# A helical minibinder on an ATP-binding protein: substitutions and predicted outcomes

The surface covered here is a groove with mixed chemistry. One wall is helical and offers greasy patches along with a few positive charges. Beside it lie strands and loops carrying a cluster of acids, and the tail of the chain adds a short hydrophobic stretch. The target is an ATP-binding protein from Candidatus Competibacteraceae, and the sequence shown may be one domain of it. The binder is a minibinder of 69 residues.

Every structure and every ranking described here came out of a computer; none of it has been tested at the bench.

Target sequence: MKSKVALVKNIQRLLDAYGVVETAEAGAERMVLLHGATGTGKSTALLHLMNQTDAIYVEASPAWTLNSMYRAIVAAIGADPRGRSADLERYIVEEMGKRSRPLFVDEIDHILLPGATSTLRMLEALRSIHDKSRMPIVMVGMDRIEQKIRLREQLARRVFQWVKFTDLDRDDARTVADTLCDIPIADDWLDAVFAATKGRISYISHNIKKARSRARSNRWSEINLDAWGGNIFVVNK

Starting binder sequence: MKKLTETEKDLVEMGRDLLEHTKPIKSKEKKNRVFKVIYPIFARRFRRNGLKDEERIEELFEKLKEEFE

This is the structural model for those sequences.
């Protein structure tokens, strides 16, 4: 079975917020905050978008200043950081716009939760880059960050769109199973792995692939609890 | 190279799942850029599981990456 991205509700919500470039207005708001717990598929969704774009990816650092954030983005483009912050910003905007490159800022918690003055400057810088380049910026963080930002009106006004990744519901778990496995998966097995992983797509996907491999080796016509026997599910620790 | 623990085996297989996303990429240049994005995600998963030997994490990733080059 070739690797394929299951179009679960979380991914669809991100794609809607991303605003599919060709169908959105040129000035459409595509500065997005993606948040959710570990294992809810944020990494898979980012990789999906990277396969379809030439995205610039950076991981935020608690040590960032405005200048060091610009330097990190320029380095991720593959260029040598040079000059002052205004020069770096201009280069970033030009590269993003000229080559249609969105910007992904992972681990945004590091710069959105500390003191307000530095946080506001960095968020405004990211918004300025978005406005000038006309390219999406996707900021990615943990689940807790949404509530804290919403309580701070000055920061909340800077985030145009909000996307929460949640644990899968049971319908999404079936979608993942059907996408990843060509061998029929019975509801009893799927219910068990869904409960054991608490709906975390990264672990559900991993277990489905393990079950598929085992079913091929043992020539099972169906993956069910009877066939699975005493095998153990991989779960989040 | 030291034998993989059970936790390391699972993390390596989850890393393989991330690297599967690179299979449809035809451009070597784009594939290399995506490898550079996957590595921080891979390494972060190790660190969150208490596995902080950066040299070993990098070795495991490079070996796994060879399967997709």
């Amino acid at each position: 079975m070739k690797s394929k991205v299951a179009l679960v509700k979380n991914i669809q919500r991100l794609l809607d917020a991303y605003g599919v470039v060709e169908t959105a207005e040129a000035g459409a708001e595509r500065m997005v905050l993606l948040h959710g717990a570990t294992g809810t598929g944020k990494s898979t969704a980012l990789l999906h978008l990277m396969n379809q774009t030439d995205a610039i990816y950076v991981e935020a650092s608690p040590a960032w200043t405005l200048n060091s954030m610009y330097r990190a983005i320029v380095a991720a483009i593959g260029a040598d950081p040079r000059g002052r912050s205004a020069d770096l910003e201009r280069y970033i905007v030009e590269e993003m716009g000229k080559r249609s490159r969105p910007l992904f800022v992972d681990e945004i918690d590091h710069i959105l939760l500390p003191g307000a003055t530095s946080t506001l400057r960095m968020l405004e810088a990211l918004r300025s880059i978005h406005d000038k380049s006309r390219m999406p910026i996707v900021m990615v963080g943990m689940d807790r960050i949404e509530q804290k930002i919403r309580l701070r009106e000055q920061l909340a006004r800077r985030v145009f769109q909000w996307v929460k990744f949640t644990d899968l519901d049971r319908d999404d778990a079936r979608t993942v199973a059907d996408t990843l496995c060509d061998i029929p998966i019975a509801d009893d097995w799927l219910d068990a792995v869904f409960a054991a992983t608490k709906g975390r797509i990264s672990y559900i996907s991993h277990n489905i692939k393990k079950a598929r491999s085992r079913a091929r080796s043992n020539r099972w016509s169906e993956i069910n609890l009877d066939a699975w026997g005493g095998n153990i599910f991989v779960v989040n620790k | 190279m030291k034998k993989l623990t059970e936790t390391e085996k699972d993390l390596v297989e989850m890393g393989r799942d991330l690297l599967e996303h690179t299979k449809p990429i035809k451009s070597k240049e784009k594939k290399n850029r995506v490898f550079k994005v996957i590595y921080p995600i891979f390494a972060r998963r190790f660190r969150r599981n208490g596995l902080k030997d950066e040299e070993r994490i990098e070795e495991l990733f490079e070996k796994l990456k060879e399967e997709f080059e």

Two binder helices made the starting interface. On helix 1, Met14 lay against target Tyr203 and His206, Leu18 against target Leu47, and Asp17 formed a salt bridge with target Lys209. On helix 2, Val37, Ile38 and Ile41 covered target Met50, Tyr57, Leu47 and Ser43. Further along, Arg44 paired with target Glu59, Asp106 and Glu107, and Arg48 also paired with Glu107. Lys30 hydrogen-bonded to the target backbone at Met50, Asn51 and Thr53, while Arg33 formed a salt bridge with target Asp54.

Each design below was compared with the running best, which at the outset was this starting binder.

## P24G + K52N + E66K

With P24G, K52N and E66K together, the design ranked about the same as the running best, which was left unchanged. Pro24 and Lys52 sat in binder loops and Glu66 on helix 3. None of them held a lasting contact with the target, and neither did their replacements. Changes of size and charge this far from the interface probably had little to act on.

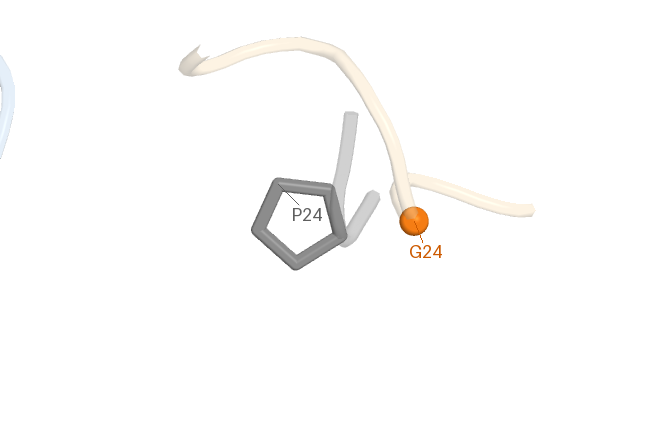
Close-up of P24G, with the old side chain in gray and the new one in orange; no target residue is close enough to be drawn in blue. Only one of the repeated predictions is pictured each time, with dashes for its possible hydrogen bonds; the text follows the consensus of the predictions, so the two can differ.

## D10E + V37I + R44I

This design, D10E + V37I + R44I, ranked far worse, and none of its substitutions was kept. Asp10, on helix 1, had rested on target Val234. Val37, on helix 2, had covered target Met50 and Tyr57. Arg44 had held the acidic cluster of Glu59, Asp106 and Glu107. The model gave no reliable placement for the new side chains, so their contacts can't be described. The likeliest cost is at position 44, where uncharged isoleucine cannot pair with acids, but the three changes were not separated.

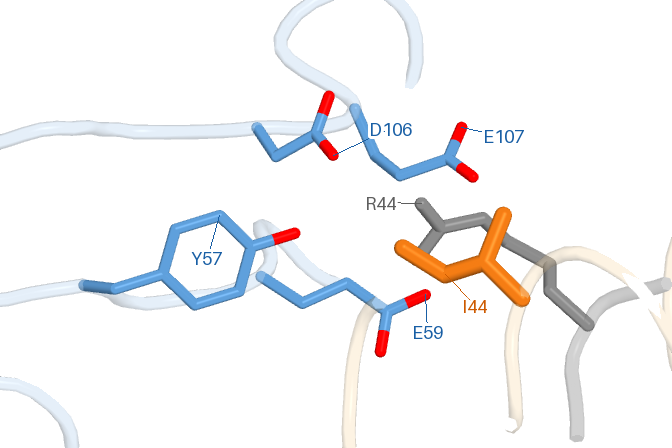
Close-up of R44I, with target Tyr57, Glu59, Asp106 and Glu107.

## M14Y + I41H

M14Y and I41H together were predicted to bind far more weakly than the running best, which stayed in place. Met14 had lain on target Tyr203 and His206 from helix 1, and Ile41 on target Ser43 from helix 2. Again the predicted pose was too uncertain to read new contacts from. Histidine is more polar than isoleucine and tyrosine is bulkier than methionine, so either may have fitted poorly; the result cannot say which mattered.

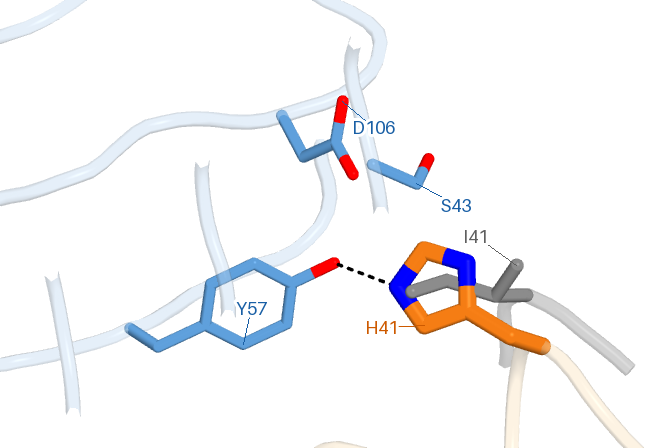
Close-up of I41H, with target Ser43, Tyr57 and Asp106.

## E20A + R48Y

The pair E20A + R48Y ranked worse, and the running best did not change. Glu20, on helix 1, had made only slight contact with target Ser3. Arg48, near the far end of helix 2, had formed a salt bridge with target Glu107. Tyrosine carries no positive charge to replace that pairing, which may explain the drop, though the new interface was not predicted with confidence.

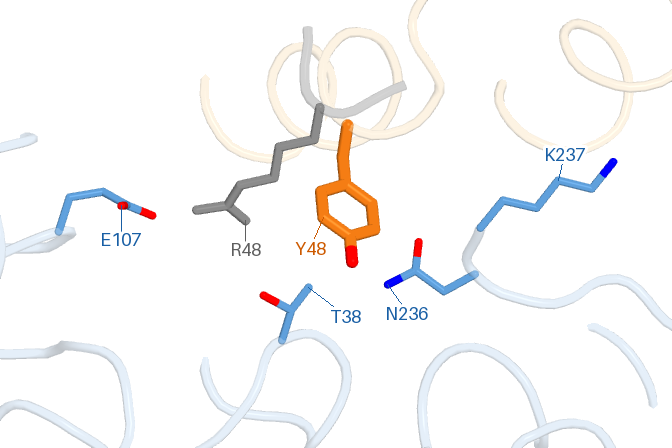
Close-up of R48Y, with target Thr38, Glu107, Asn236 and Lys237.

## R44A + R45Q + R48K

With R44A, R45Q and R48K all on helix 2, the design ranked far worse and was set aside. Arg44 had paired with target Glu59, Asp106 and Glu107, and Arg48 with Glu107. Arg45 had only brushed target Ser43 and Ser202. Alanine is small and uncharged, so losing the arginine at 44 probably hurt. Lysine at 48 kept its charge, but with no dependable pose its share of the loss is unknown.

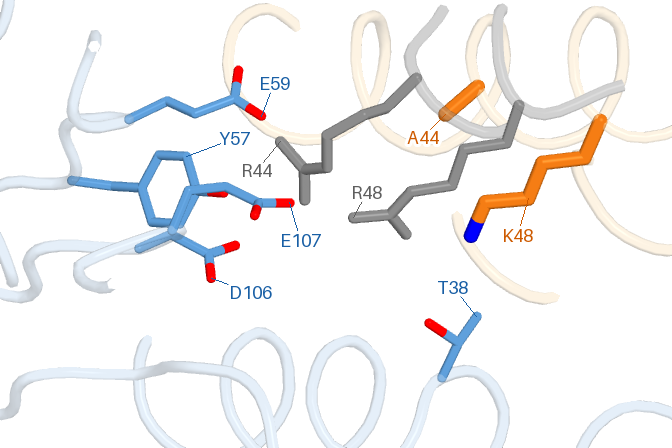
Close-up of R44A and R48K, with target Thr38, Tyr57, Glu59, Asp106 and Glu107.

## K3P + P40K

K3P + P40K was predicted to bind far more tightly, and both substitutions were carried forward into a new running best. Position 3, in a loop, made no lasting contact before or after. Position 40, on helix 2, went from a proline grazing target Tyr57 and Glu59 to a lysine lying against Tyr57. Elsewhere, binder His21 settled on target Thr44, Ile25 on Asn51, and Arg45 hydrogen-bonded to Ser43, while Asp10 left Val234 and Met14 left His206. A positive charge near acidic Glu59 may have helped, but the pair was never split.

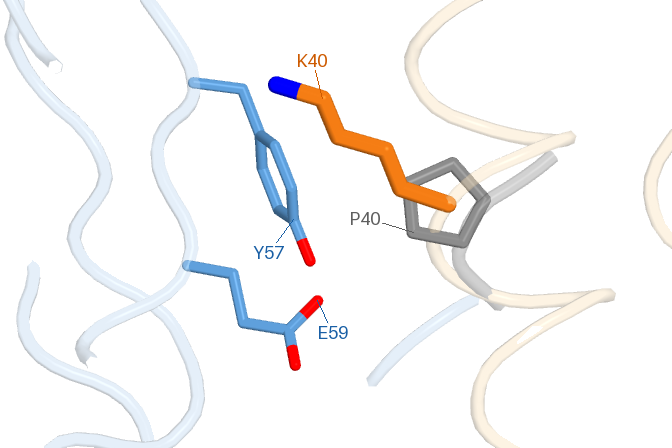
Close-up of P40K, with target Tyr57 and Glu59.

## P24G + R45Q + E59K

This design combined P24G, R45Q and binder E59K, and it ranked level with the running best, so nothing was carried forward. Pro24 had lightly touched target Ser3 and Asn51; glycine did not. Gln45 lost arginine's hydrogen bond to target Ser43. Binder residue 59, on helix 3, faced no target residue in either form. Lys40 also lost its contact with target Tyr57. Since the ranking held, none of these contacts looks indispensable in the prediction.

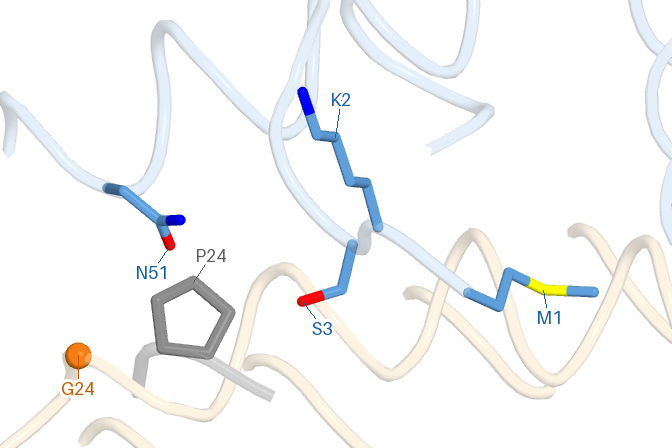
Close-up of P24G, with target Met1, Lys2, Ser3 and Asn51.

## K26R + V37I + R44K

Together, K26R, V37I and R44K ranked far worse, leaving the running best as it was. Position 26, in a loop, touched nothing lasting on the target. Ile37 still covered target Met50 and Tyr57, as valine had. Lys44 kept salt bridges with target Glu59 and Glu107 but lost the one with Asp106 and the hydrogen bond to Tyr57. Binder Leu18, His21 and Lys40 also lost contacts, although Asp10 gained a salt bridge with target Lys210. Lysine has the right charge but fewer hydrogen-bonding groups than arginine, which may be why it held less of the acidic cluster.

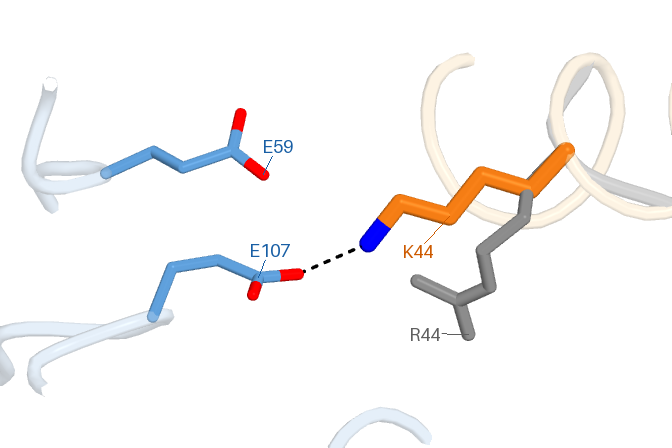
Close-up of R44K, the old binder laid onto the new pose, with target Glu59 and Glu107.

## L18M + K40R

L18M + K40R made no real difference to the ranking, and the running best stayed put. Met18, on helix 1, rested on target Leu47 just as leucine had. On helix 2, Arg40 exchanged lysine's contact with target Tyr57 for a salt bridge with Glu59. Both substitutions preserved the character of the side chain, greasy at 18 and positive at 40, which probably accounts for the even result.

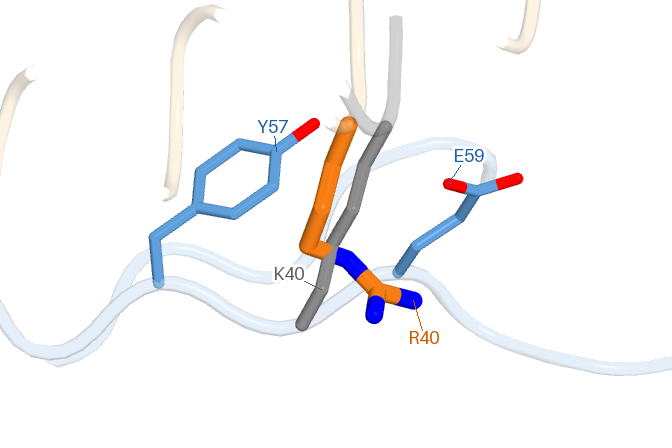
Close-up of K40R, with target Tyr57 and Glu59.

## L4P + T22V + R45F

Adding L4P, T22V and R45F gave a design that ranked better, and all three joined K3P and P40K in the running best. Positions 4 and 22 had no lasting target contact before or after. At 45, on helix 2, phenylalanine gave up arginine's hydrogen bond to target Ser43 and only skimmed Val235. The whole pose shifted: Asp10 now hydrogen-bonded to target His206 and formed a salt bridge with Lys210, while Lys40 left Tyr57 and Arg44 left its packing against Glu59. The contacts do not show which substitution brought the gain.

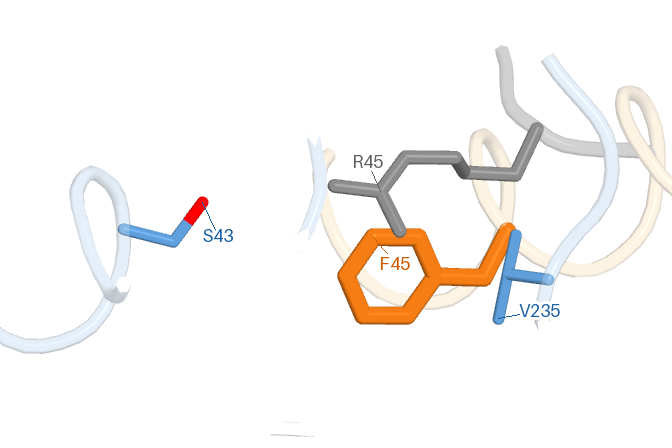
Close-up of R45F, with target Ser43 and Val235.

## M14L + I41N

M14L + I41N was predicted to bind far more weakly, and the running best remained. Met14 had by now reached target Ser202, Tyr203, His206, Phe233 and Val235. Leucine kept only Tyr203 and His206. Asn41 hydrogen-bonded to target Ser43, where isoleucine had lain against it. The pose moved too, and Asp10 lost its contacts with His206 and Phe233. Leucine is as greasy as methionine but shorter, so reach may matter at 14; polar asparagine at 41 may have added to the loss.

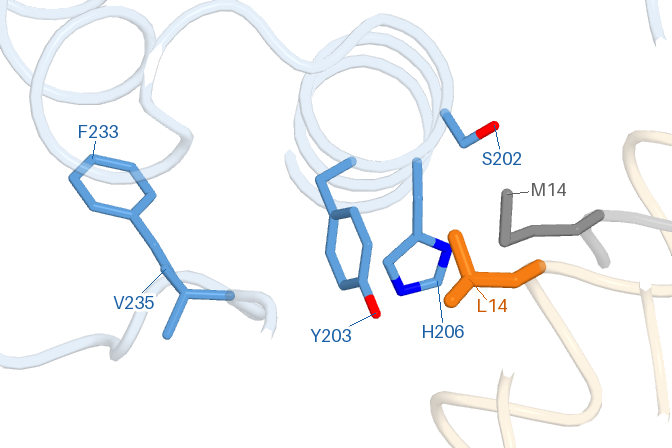
Close-up of M14L, with target Ser202, Tyr203, His206, Phe233 and Val235.

## L11R + L18I

L11R and L18I, both on helix 1, came out far worse together, and neither was kept. Leu11 had rested on target Phe233; the arginine instead hydrogen-bonded to the backbone of Val235. Ile18 only grazed target Leu47, which leucine had covered. Asp10 and Met14 both came away from Phe233. A charged side chain in place of a greasy one beside Phe233 is a plausible cause, though the weaker contact at 18 may have contributed.

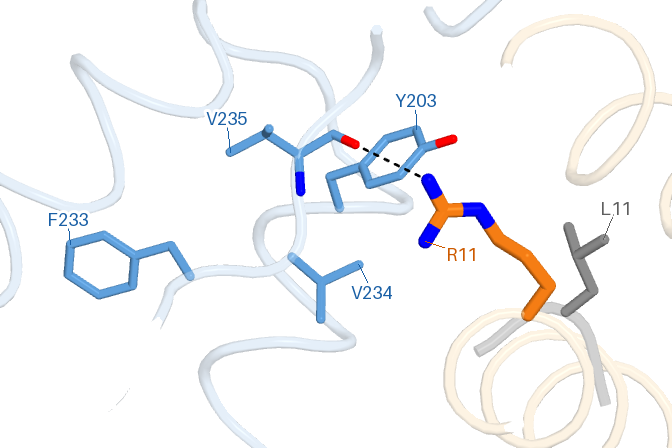
Close-up of L11R, with target Tyr203, Phe233, Val234 and Val235.

## M14V + R47Q

The running best also survived M14V + R47Q, which ranked worse. Valine at 14 held none of methionine's contacts with target Ser202, Tyr203, His206, Phe233 and Val235, and neighboring Leu11 lost Phe233 as well. Position 47, on helix 2, had no lasting target contact in either form. Suspicion therefore falls mainly on position 14, where valine is probably too small to span the patch.

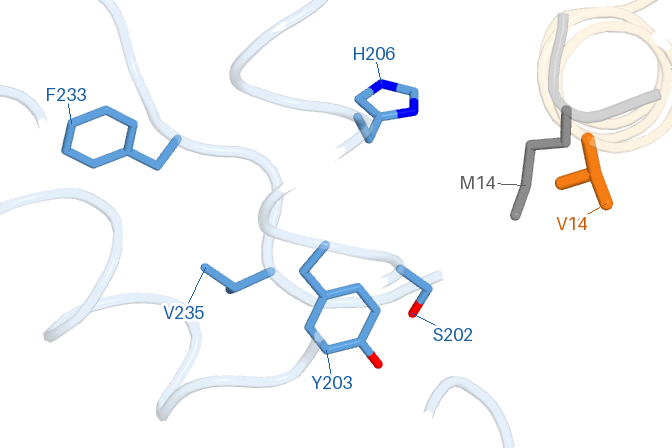
Close-up of M14V, with target Ser202, Tyr203, His206, Phe233 and Val235.

## V34W + R48N

V34W + R48N, both on helix 2, ranked worse, and the running best was retained. Trp34 gained broad contact with target Leu47, Met50 and Asn51, where valine had made little. Yet His21 lost Thr44, His48 and its backbone hydrogen bond to Asn51. At 48, asparagine gave up arginine's salt bridge with target Glu107 and its contact with Lys237. The lost charge pairing probably counted against the design, and the bulk of tryptophan may have disturbed its surroundings.

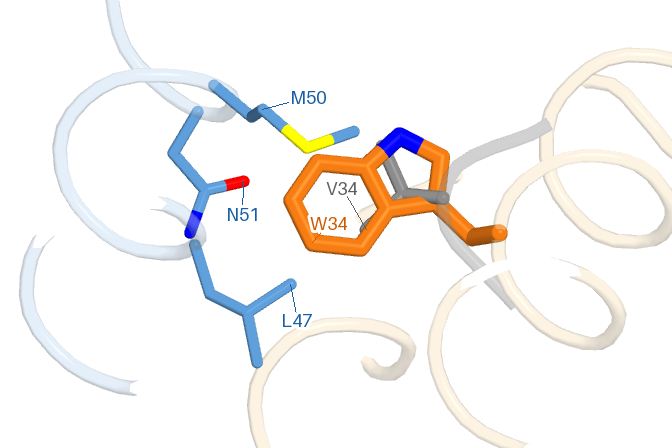
Close-up of V34W, with target Leu47, Met50 and Asn51.

## D10N + K30R + K40L

With D10N, K30R and K40L, the design was predicted to bind more weakly, so none of them was adopted. Asn10 merely grazed target His206 and lost the salt bridge with Lys210. Arg30 kept its hydrogen bonds to the backbone of Asn51 and Thr53 but not Met50. Leu40 lay against target Tyr57. Leu11 lost Phe233, and Met14 lost Tyr203 and His206. Removing the negative charge opposite Lys210 is one likely cost, but three substitutions share the result.

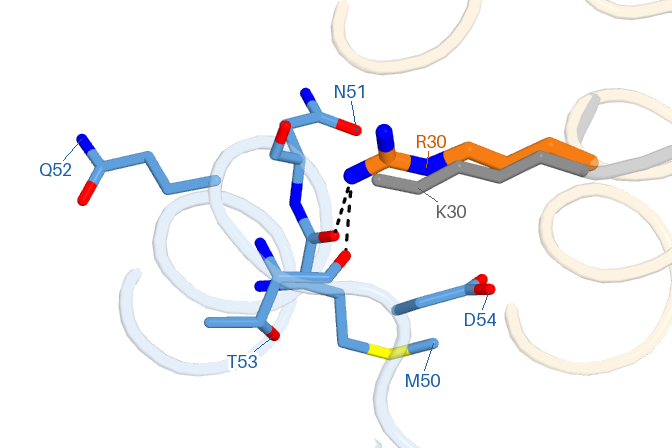
Close-up of K30R, with target Met50, Asn51, Gln52, Thr53 and Asp54.

## D10A + R33E

D10A + R33E ranked worse, and the running best stood. Ala10 had no lasting contact where aspartate had met target His206, Phe233 and Lys210. Glu33 reversed the charge on helix 2, pairing with target Arg101 but facing Asp54, another acid. Lys30 picked up a salt bridge with Asp54 as the pose shifted, while Leu11 and Met14 lost contacts on the target's helix and tail. The lost or reversed charges probably explain much of the drop, without showing which position weighed more.

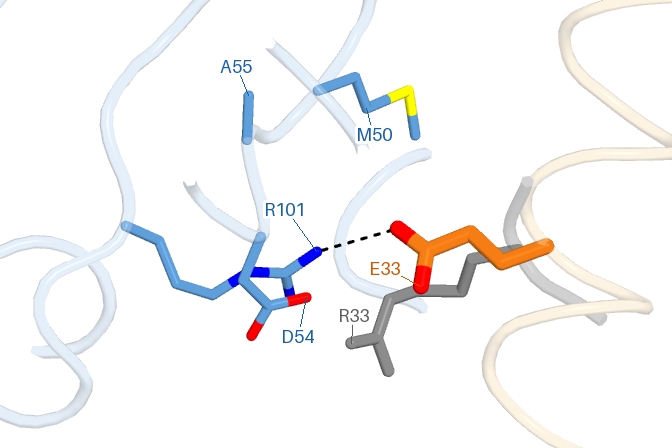
Close-up of R33E, with target Met50, Asp54, Ala55 and Arg101.

## The best design overall

The best design carried K3P + P40K + L4P + T22V + R45F, and it ranked far better than the starting binder, with a confidently predicted interface.

Best binder sequence: MKPPTETEKDLVEMGRDLLEHVKPIKSKEKKNRVFKVIYKIFARFFRRNGLKDEERIEELFEKLKEEFE

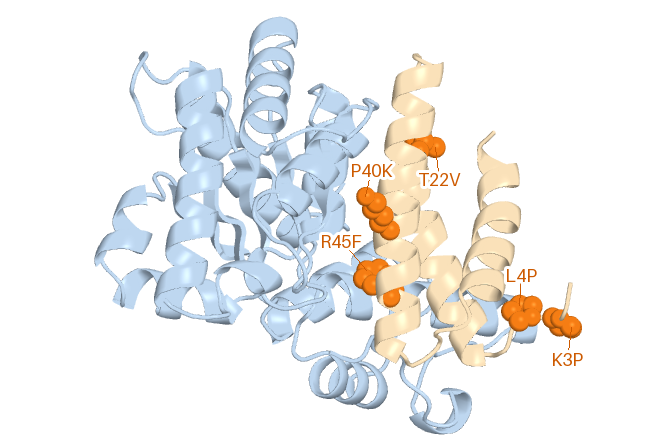
The whole complex, target in pale blue and binder in pale orange, with the side chains that differ from the start as orange spheres.

## What this target wants from a binder

The predictions favor a greasy face on helix 1. Leu11 met target Phe233, and a charged replacement there was part of a much weaker design. Position 14 favored methionine: tyrosine, leucine and valine all appeared in designs that ranked lower. Position 18 tolerated leucine or methionine over target Leu47, while isoleucine made less contact.

On helix 2, the predictions favor keeping arginine at 44 for the acidic cluster, since isoleucine, alanine and lysine all came with large losses. Arginine at 48, opposite target Glu107, also outlasted tyrosine, lysine and asparagine, always in combined designs. Ile41 did better than histidine or asparagine, again in company. A positive residue suited position 40, where lysine and arginine ranked evenly.

Aspartate at 10, near target His206 and Lys210, was never improved upon by glutamate, asparagine or alanine. Lys30 and Arg33 are best left alone on present evidence, though neither was tested by itself.

What the predictions advise against is removing positive charge facing the acids, placing charge against target Phe233, or shortening the side chain at 14. New contact alone was no guarantee, as Trp34 showed. Positions away from the target, such as 52 and 66, appeared freer to vary.